# Tuning an antibody Fv against cytochrome b-c1 complex subunit 7

The target, cytochrome b-c1 complex subunit 7: MALLRLGNRLWLNFCKSYQASVVSSLNQYGLKYDDIKVEDEDYQKALSRMSPEELQLRARRFKRAFDIDVKRKYLPEDLQKLQQPLEPYATKLIDDAKERRIEREILNTYN

The starting Fv: VH: EVQLQQSGTVLARPGASVKMSCEASGYNSTFYQMHWVKQRPGQGLEWIGAIFPEFGLISYIQKFKGKAKLTAVTSTTSVYMELSSLTNEDSAVYYCTLHPESGAMQYWGQGTLVTVSA VL: EIVLTQSPVTLSVTPGDSVSLSCRASRDVEQFLHWFQQTSHESPRLLIKYASESASGIPSRFSGSGSGTDFTLSINSVETEDFGMYFCQQTDYEEYTFGGGTKLEIK

Backbone model:
């Protein structure tokens, strides 16, 4: 009983620590979680449906992340606190693209 | 010892596309940037863009948006650049250069010569 | 875009001379200025990073100085292997740029 509860606590603490580490890294580079997702077929389709303005903002975030590493300085602490790295901007478009692809694949099997 | 090996010389027609490669060996960190630089004969150096594989990020100079396409294989240190709609102005040597974590363009490939002729 | 103006365009010297190459930025780039050497038909070679830090394996006869807009690469006692092109590069602003180069040639 106590050992099983301790094992679950250690696992949950590891998961929280890992998530906090990812958020910290994203804040240091001014990135969003949706920026670093694997750009598979569905993601590429999602990007094609984004507004020019949002694509430009994404490109500026990427450029800033490159520059942060070159300049050997993380994003200033006050700006890091303003980041919302887990706020999605592509997730719904990716999910929609995935649903359309799966529906198309199913319909093609009836021919 | 870090070495960058680029793919061989390309002869192409106007309007075609070319894809060239850059493979790093001996670099034991996953945290680096790979940059691409153009040099026409007797000319200076022109930065094209970069890929940051750890984060999957890509950035281009405005002039090369739509002209160049950078990709990486996630499980390797191989990076590719594709140039499309080739013209005579694309005839140049193209270098890949590895930017170590918090460094400068320390390691350079031997260059890939692209020649575009009718 | 930040323009880097290198001078002189060509510098003719005798082995053993000491020389200085200039790079002037169109705006303040702090210390984010790097120097490269390119000898005949070879890839560029990083000499100096961040204005004054020597890259790994670079002979001590190469040194860099400056900050902001005015930068200098100095070569004490030029050797025959040093002849070639020298480029500065800024990495302070968005689209990294290189200078037009200085050719160091034998007199």
């Amino acid at each position: 009983m106590a050992l099983l509860r301790l094992g679950n606590r250690l696992w949950l603490n590891f998961c929280k620590s890992y998530q906090a580490s990812v958020v910290s890294s994203l804040n240091q580079y001014g990135l969003k979680y949706d920026d670093i997702k694997v750009e598979d077929e569905d993601y590429q389709k999602a990007l094609s449906r984004m507004s020019p303005e949002e694509l430009q903002l994404r490109a500026r975030r990427f450029k800033r992340a490159f520059d942060i590493d070159v300049k050997r300085k993380y994003l200033p602490e006050d700006l890091q606190k303003l980041q919302q790295p887990l706020e999605p901007y592509a997730t719904k478009l990716i999910d929609d693209a995935k649903e359309r692809r799966i529906e198309r694949e199913i319909l093609n099997t009836y021919n | 010892e870090v070495q960058l090996q680029q793919s061989g010389t390309v002869l192409a027609r106007p309007g075609a596309s070319v894809k060239m490669s850059c493979e790093a060996s001996g670099y034991n960190s996953t945290f680096y940037q790979m940059h691409w630089v153009k040099q026409r004969p007797g000319q200076g150096l022109e930065w094209i863009g970069a890929i940051f594989p750890e984060f999957g990020l890509i950035s281009y100079i405005q002039k090369f948006k739509g002209k160049a396409k950078l990709t990486a294989v996630t499980s390797t240190t191989s990076v590719y650049m594709e140039l499309s709609s080739l013209t005579n102005e694309d005839s140049a040597v193209y270098y890949c250069t590895l930017h170590p974590e918090s460094g400068a363009m320390q390691y350079w490939g031997q260059g890939t010569l692209v020649t575009v002729s009718a | 875009e930040i323009v880097l103006t290198q001078s002189p365009v060509t510098l003719s010297v005798t082995p053993g001379d000491s020389v200085s190459l200039s790079c002037r930025a169109s705006r303040d780039v702090e210390q984010f200025l790097h120097w490269f050497q390119q000898t005949s038909h070879e890839s560029p070679r990083l000499l100096i990073k961040y204005a004054s830090e020597s890259a790994s394996g670079i002979p001590s006869r190469f040194s860099g100085s400056g900050s902001g807009t005015d930068f200098t690469l100095s070569i004490n006692s030029v050797e025959t292997e040093d002849f070639g092109m020298y480029f500065c590069q800024q990495t302070d602003y968005e689209e990294y740029t290189f200078g037009g180069g200085t050719k160091l040639e034998i007199k």

The site is largely helical. VH covers a hydrophobic patch of target residues Y29, L31, I36, F62 and F66 and reaches D69, while VL meets K63, V70, K71 and R72. Antibody residues are labelled VH or VL, unlabelled residues are the target's, and numbering runs sequentially along each chain. Every structure and effect here comes from computational prediction, not measurement.

## Round 1: VL Y96→I

Consider VL Y96→I: predicted affinity falls far below that of the starting design, our current lead. The CDR-L3 tyrosine rests against V70, and the variant has no reliable pose. A shorter, branched side chain may be unable to replace the ring.

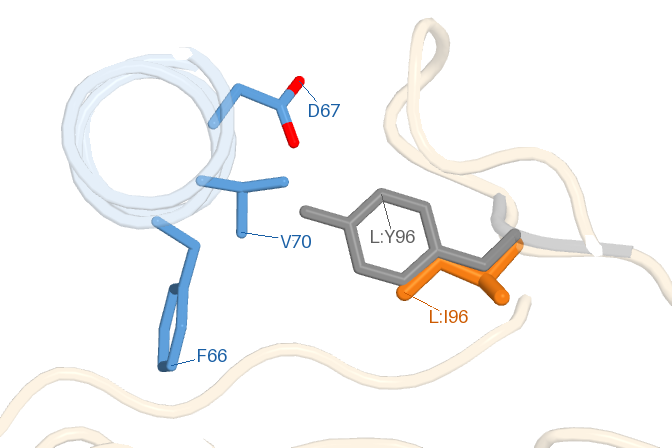
VL Y96→I laid onto the earlier pose, with the old side chain gray, the new one orange and target F66, D67 and V70 blue. In every panel, a dashed line is a polar contact in that particular model; some don't hold up in repeat predictions, and the text doesn't count them.

## Round 2: VH F55→V

Judged against the current lead, the VH F55→V variant's predicted hold is far looser. In CDR-H2, phenylalanine spans Y29, L31 and I36. Valine is probably too small to bridge them, though the variant cannot be placed confidently.

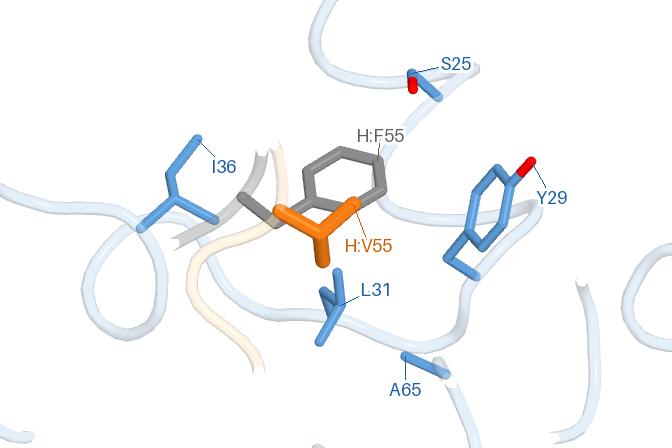
VH F55→V laid onto the earlier pose, near target Y29, L31 and I36.

## Round 3: VH I51→M and VL Y50→W

What VH I51→M and VL Y50→W do together is sharply reduce predicted binding. VH I51 only grazes F66, whereas VL Y50, in CDR-L2, hydrogen-bonds to the V70 backbone and lies against R72. Losing the tyrosine hydroxyl is a plausible cause, but paired mutations and an uncertain pose leave that open.

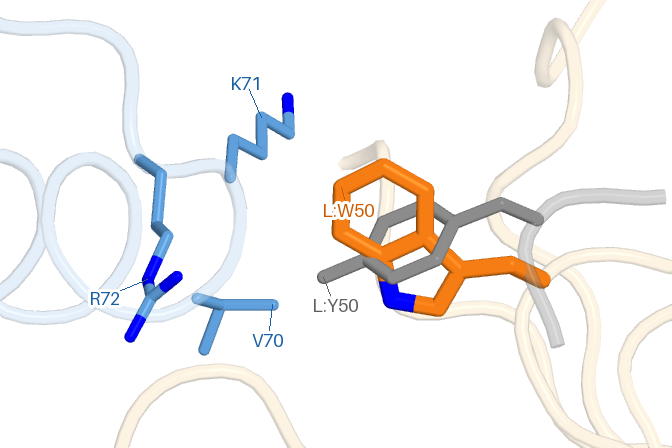
VL Y50→W beside target V70, K71 and R72.

## Round 4: VH F55→L

The VH F55→L variant is predicted to be a far worse binder than the current lead. No dependable pose emerges. Leucine is larger than valine and still hydrophobic, so Y29, L31 and I36 may need the breadth of a flat ring.

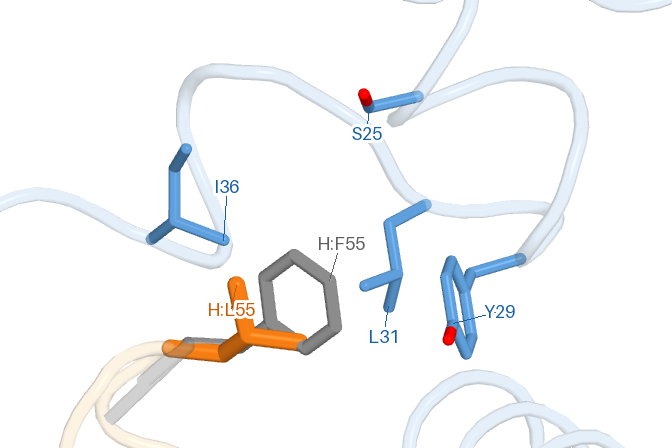
VH F55→L with target S25, Y29, L31 and I36.

## Round 5: VH Q33→F and VL Y50→Q

Consider VH Q33→F with VL Y50→Q: computed affinity drops far below the current lead's. VH Q33, in CDR-H1, touches F66 and hydrogen-bonds to its backbone and to D69. A phenylalanine side chain cannot make such bonds, while VL Q50 offers R72 no ring. The pose is unresolved, and either loss could matter.

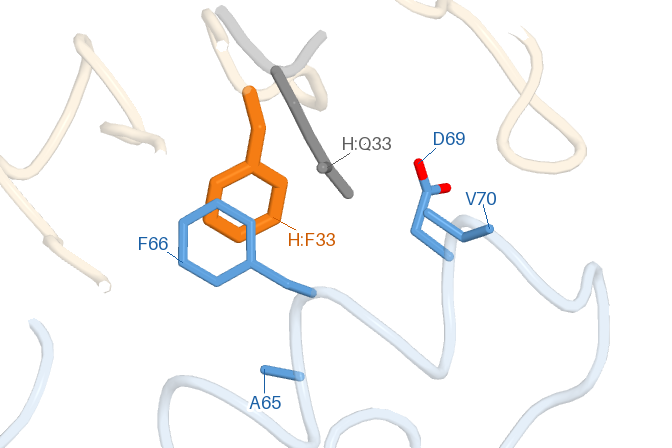
VH Q33→F laid onto the earlier pose, near target F66, D69 and V70.

## Round 6: VH I58→A and VL Y96→I

With VH I58→A and VL Y96→I, the modelled hold is far looser than the current lead's. VH I58 merely brushes F62 and F66, and the variant has no trustworthy pose. Given round 1, removing the VL Y96 ring from V70 could suffice to explain this.

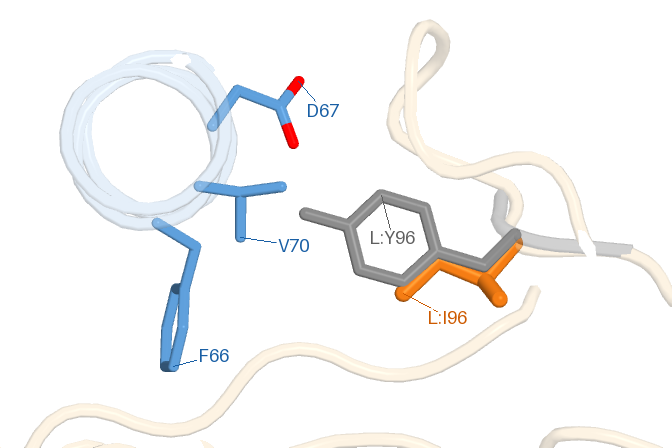
VL Y96→I laid onto the earlier pose, near target F66, D67 and V70.

## Round 7: VH I58→A and VH E101→F

Pairing VH I58→A with VH E101→F reduces predicted binding. In CDR-H3, VH E101 hardly reaches D69, while the phenylalanine meets Y29, A65, F66 and D69. VH A58 makes no lasting contact. The antibody adopts a different pose, so the new packing is not simply added to the old interface.

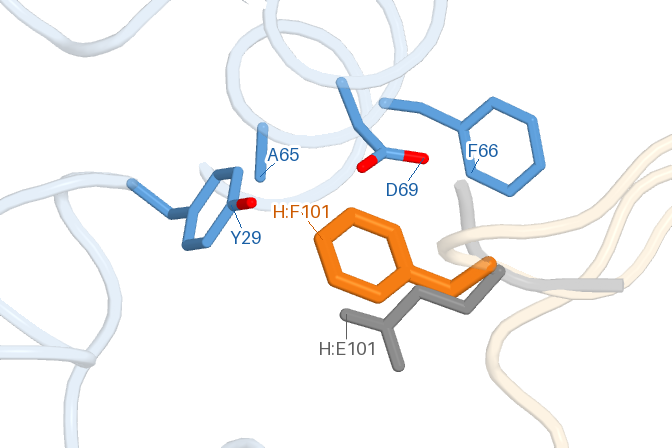
VH E101→F near target Y29, A65, F66 and D69, with the old binder laid onto the new pose.

## Round 8: VH F55→I

The VH F55→I variant is expected to bind far worse than the current lead, still the starting design. Its pose is uncertain too. Valine, leucine and isoleucine all fall short against Y29, L31 and I36, suggesting that aromatic shape matters beyond hydrophobicity.

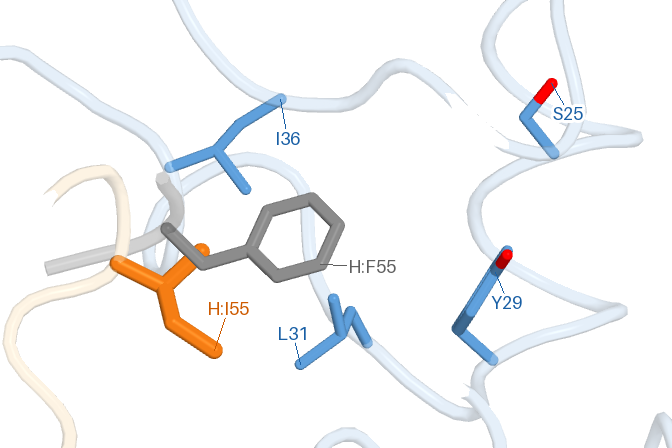
VH F55→I with target S25, Y29, L31 and I36.

## Round 9: VH S102→K

Consider VH S102→K: predicted affinity rises, and this variant becomes the current lead. The CDR-H3 serine only skims R72. Lysine lies along D69, R72 and Y74, forms a salt bridge with D69, and hydrogen-bonds to Y29 and the K73 backbone, while its own backbone bonds to D69. In this background, a long, positive side chain seems to suit the acidic D69 and its polar neighbours.

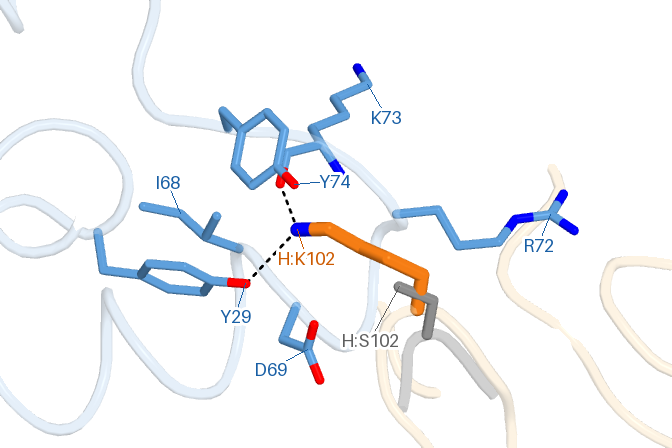
VH S102→K among target Y29, D69, R72, K73 and Y74.

## Round 10: VH E101→K and VL T91→I

Judged against the current lead, VH E101→K with VL T91→I gives a firmer predicted hold, and both carry forward. VH position 101 still just grazes Y29, D69 and Y74, and VL position 91, in CDR-L3, still contacts V70. VL Y96 gains packing against D67, while hydrogen bonds from VH Q33 to D69 and the VL E94 backbone to K63 disappear. A better charge match near D69 or a more hydrophobic partner for V70 might help, but neither mutation is tested alone.

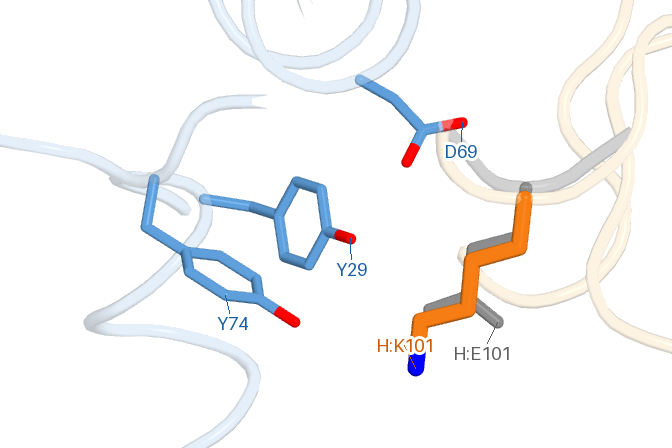
VH E101→K near target Y29, D69 and Y74.

## Round 11: VH L57→S

What VH L57→S does is greatly reduce modelled binding. The CDR-H2 leucine touches L31, F62 and F66; serine keeps the phenylalanines but loses L31. A small polar group probably covers this oily patch poorly.

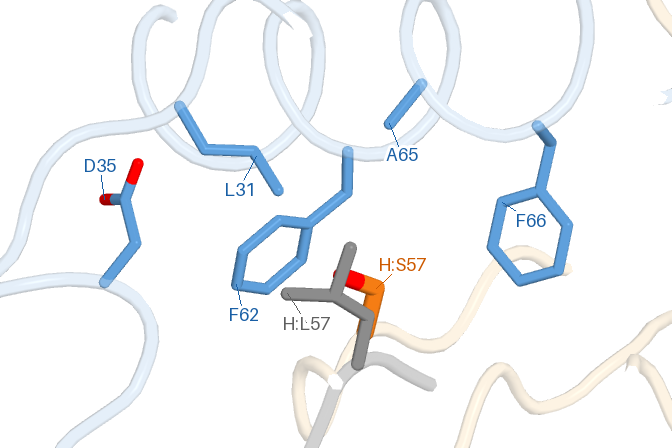
VH L57→S with target L31, F62 and F66.

## Round 12: VH L57→F

The VH L57→F variant is a far worse predicted binder than the current lead. The ring keeps L31 and F62 but loses F66, and VL Y96 gives up its packing and hydrogen bond with D67. VH Q33 regains its D69 bond and VL E94 forms a salt bridge with K63, apparently too little to offset an awkward fit.

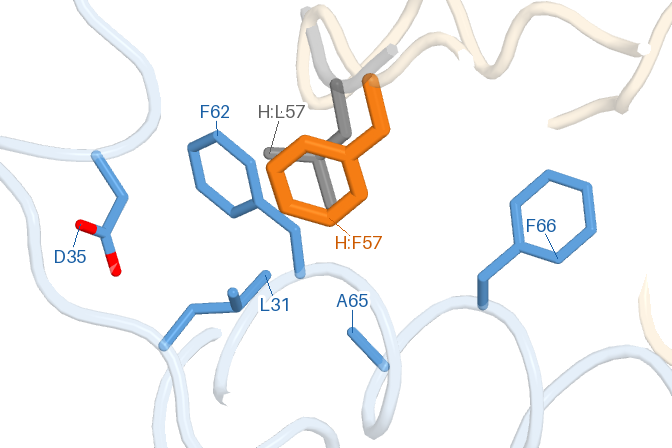
VH L57→F with target L31, F62 and F66.

## Round 13: VH L57→I

Consider VH L57→I: computed affinity rises, making this the current lead. Like leucine, isoleucine contacts L31, F62 and F66, so the contacts alone do not explain the gain. Branching nearer the backbone may fit the same volume more snugly.

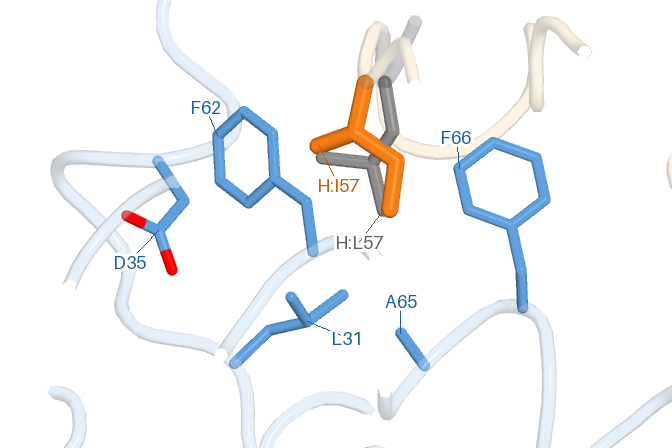
VH L57→I with target L31, F62 and F66.

## Round 14: VH F52→P and VH S59→T

With VH F52→P and VH S59→T, the expected hold is far looser than the current lead's. Both original CDR-H2 residues press on F66, and VH F52 also meets D69. In the variant's different pose, proline has no stable contact and threonine only brushes K63. Ring loss or loop distortion could be responsible, though the mutations' effects cannot be separated.

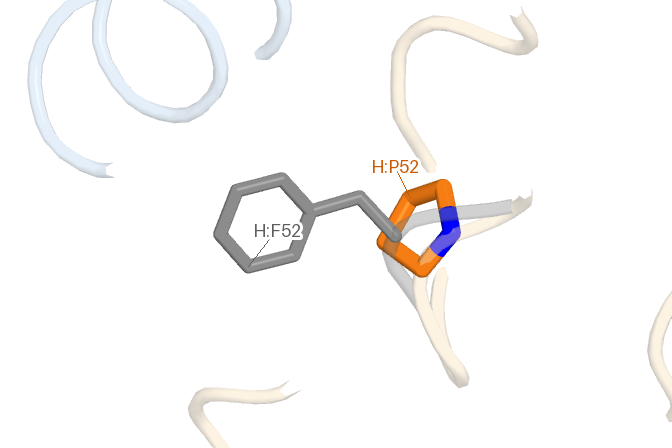
VH F52→P, with the old binder laid onto the new pose and no target residue close enough to draw.

## Round 15: VH A50→F

VH A50→F cuts predicted binding steeply. This CDR-H2 alanine sits against F66, whereas phenylalanine meets K63 in a shifted pose. Contacts form elsewhere, but VH F31 leaves Y29, VH F52 leaves D69, and VH Q33 loses its bond to the F66 backbone. There is probably no room for a ring in the original arrangement.

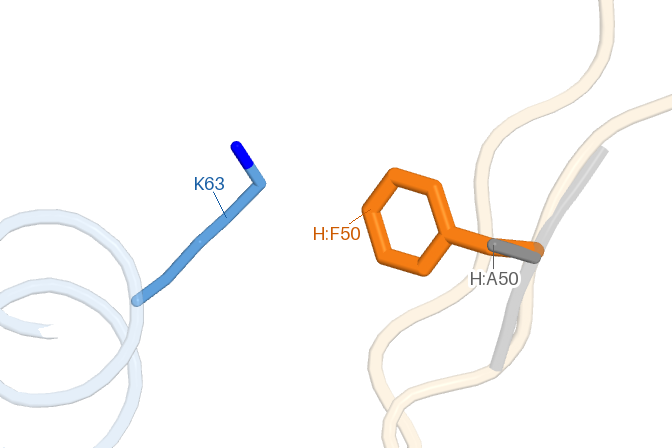
VH A50→F near target K63, with the old binder laid onto the new pose.

## Round 16: VH F52→T

The VH F52→T variant is predicted to bind far worse than the current lead. Threonine keeps neither the F66 nor the D69 contact. The pose slides, bringing VH F55 to E39, R58 and F62 and taking VH A50 off F66. This single mutation suggests that the VH F52 ring helps anchor the antibody.

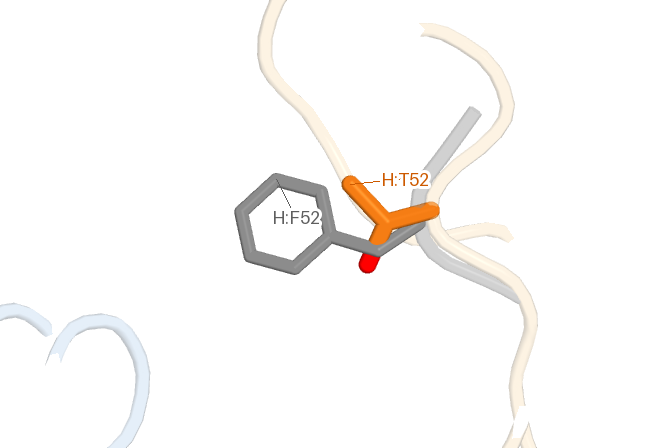
VH F52→T, with the old binder laid onto the new pose and no target residue close enough to draw.

## Round 17: VH I57→L and VL Y50→T

Consider VH I57→L with VL Y50→T: predicted affinity falls far below the current lead's. Leucine retains L31, F62 and F66 but undoes round 13. Threonine loses the V70 backbone bond and scarcely reaches R72, which now lies near the like-charged VL K49. Both mutations may contribute.

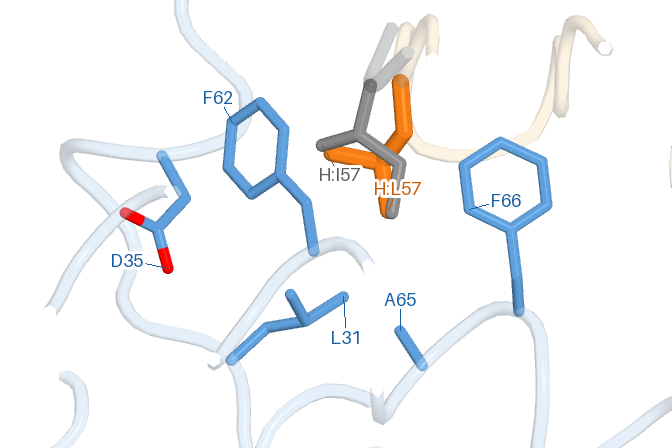
VH I57→L with target L31, F62 and F66.

## Round 18: VH K102→G

The VH K102→G variant's modelled hold is about as firm as the current lead's, so lysine stays. Glycine gives up the network around D69 and only grazes R72. Meanwhile, VH Q33 hydrogen-bonds to D69, VH K101 hydrogen-bonds to Y29, and VH W47 meets K63. These contacts may compensate, making the lysine less important than in round 9, when VH K101 is absent.

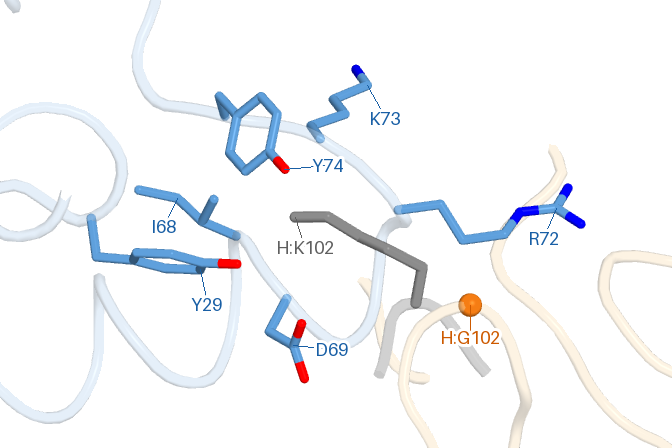
VH K102→G among target Y29, D69, R72, K73 and Y74.

## The final design

The best design carries VH L57→I, VH E101→K, VH S102→K and VL T91→I. It is predicted to bind far better than the start, with a confidently modelled interface.

Its sequence: VH: EVQLQQSGTVLARPGASVKMSCEASGYNSTFYQMHWVKQRPGQGLEWIGAIFPEFGIISYIQKFKGKAKLTAVTSTTSVYMELSSLTNEDSAVYYCTLHPKKGAMQYWGQGTLVTVSA VL: EIVLTQSPVTLSVTPGDSVSLSCRASRDVEQFLHWFQQTSHESPRLLIKYASESASGIPSRFSGSGSGTDFTLSINSVETEDFGMYFCQQIDYEEYTFGGGTKLEIK

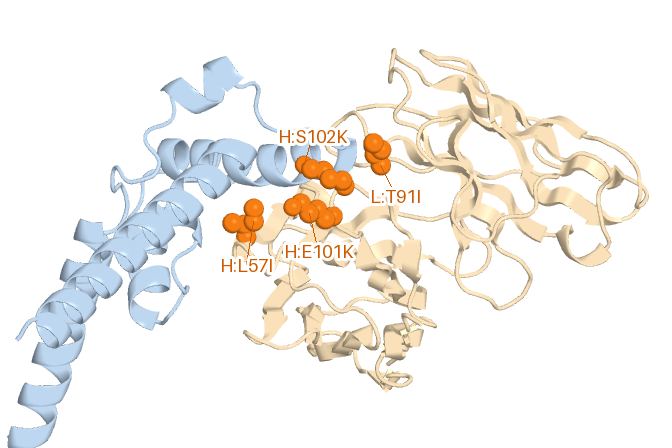
The final complex, with the target pale blue, the binder pale orange and side chains that differ from the start as orange spheres.

## What this target wants

On the hydrophobic patch, the predictions favor aromatic rings at VH F52 and VH F55, a small residue at VH A50, and isoleucine at VH position 57. Around D69, they favor lysine in CDR-H3, although VH K102 appears dispensable in the final background. Around V70, they favor keeping VL Y96. Support for polar VH Q33, aromatic VL Y50, positive VH K101 and hydrophobic VL I91 comes only from paired mutations. The acidic VL D92 and VL E53 pair with K71 and R72 but remain untested.

The predictions argue against aliphatic replacements for VH F55, isoleucine for VL Y96, removing the VH F52 ring, adding bulk at VH A50, and either a small polar or a large aromatic side chain at VH position 57.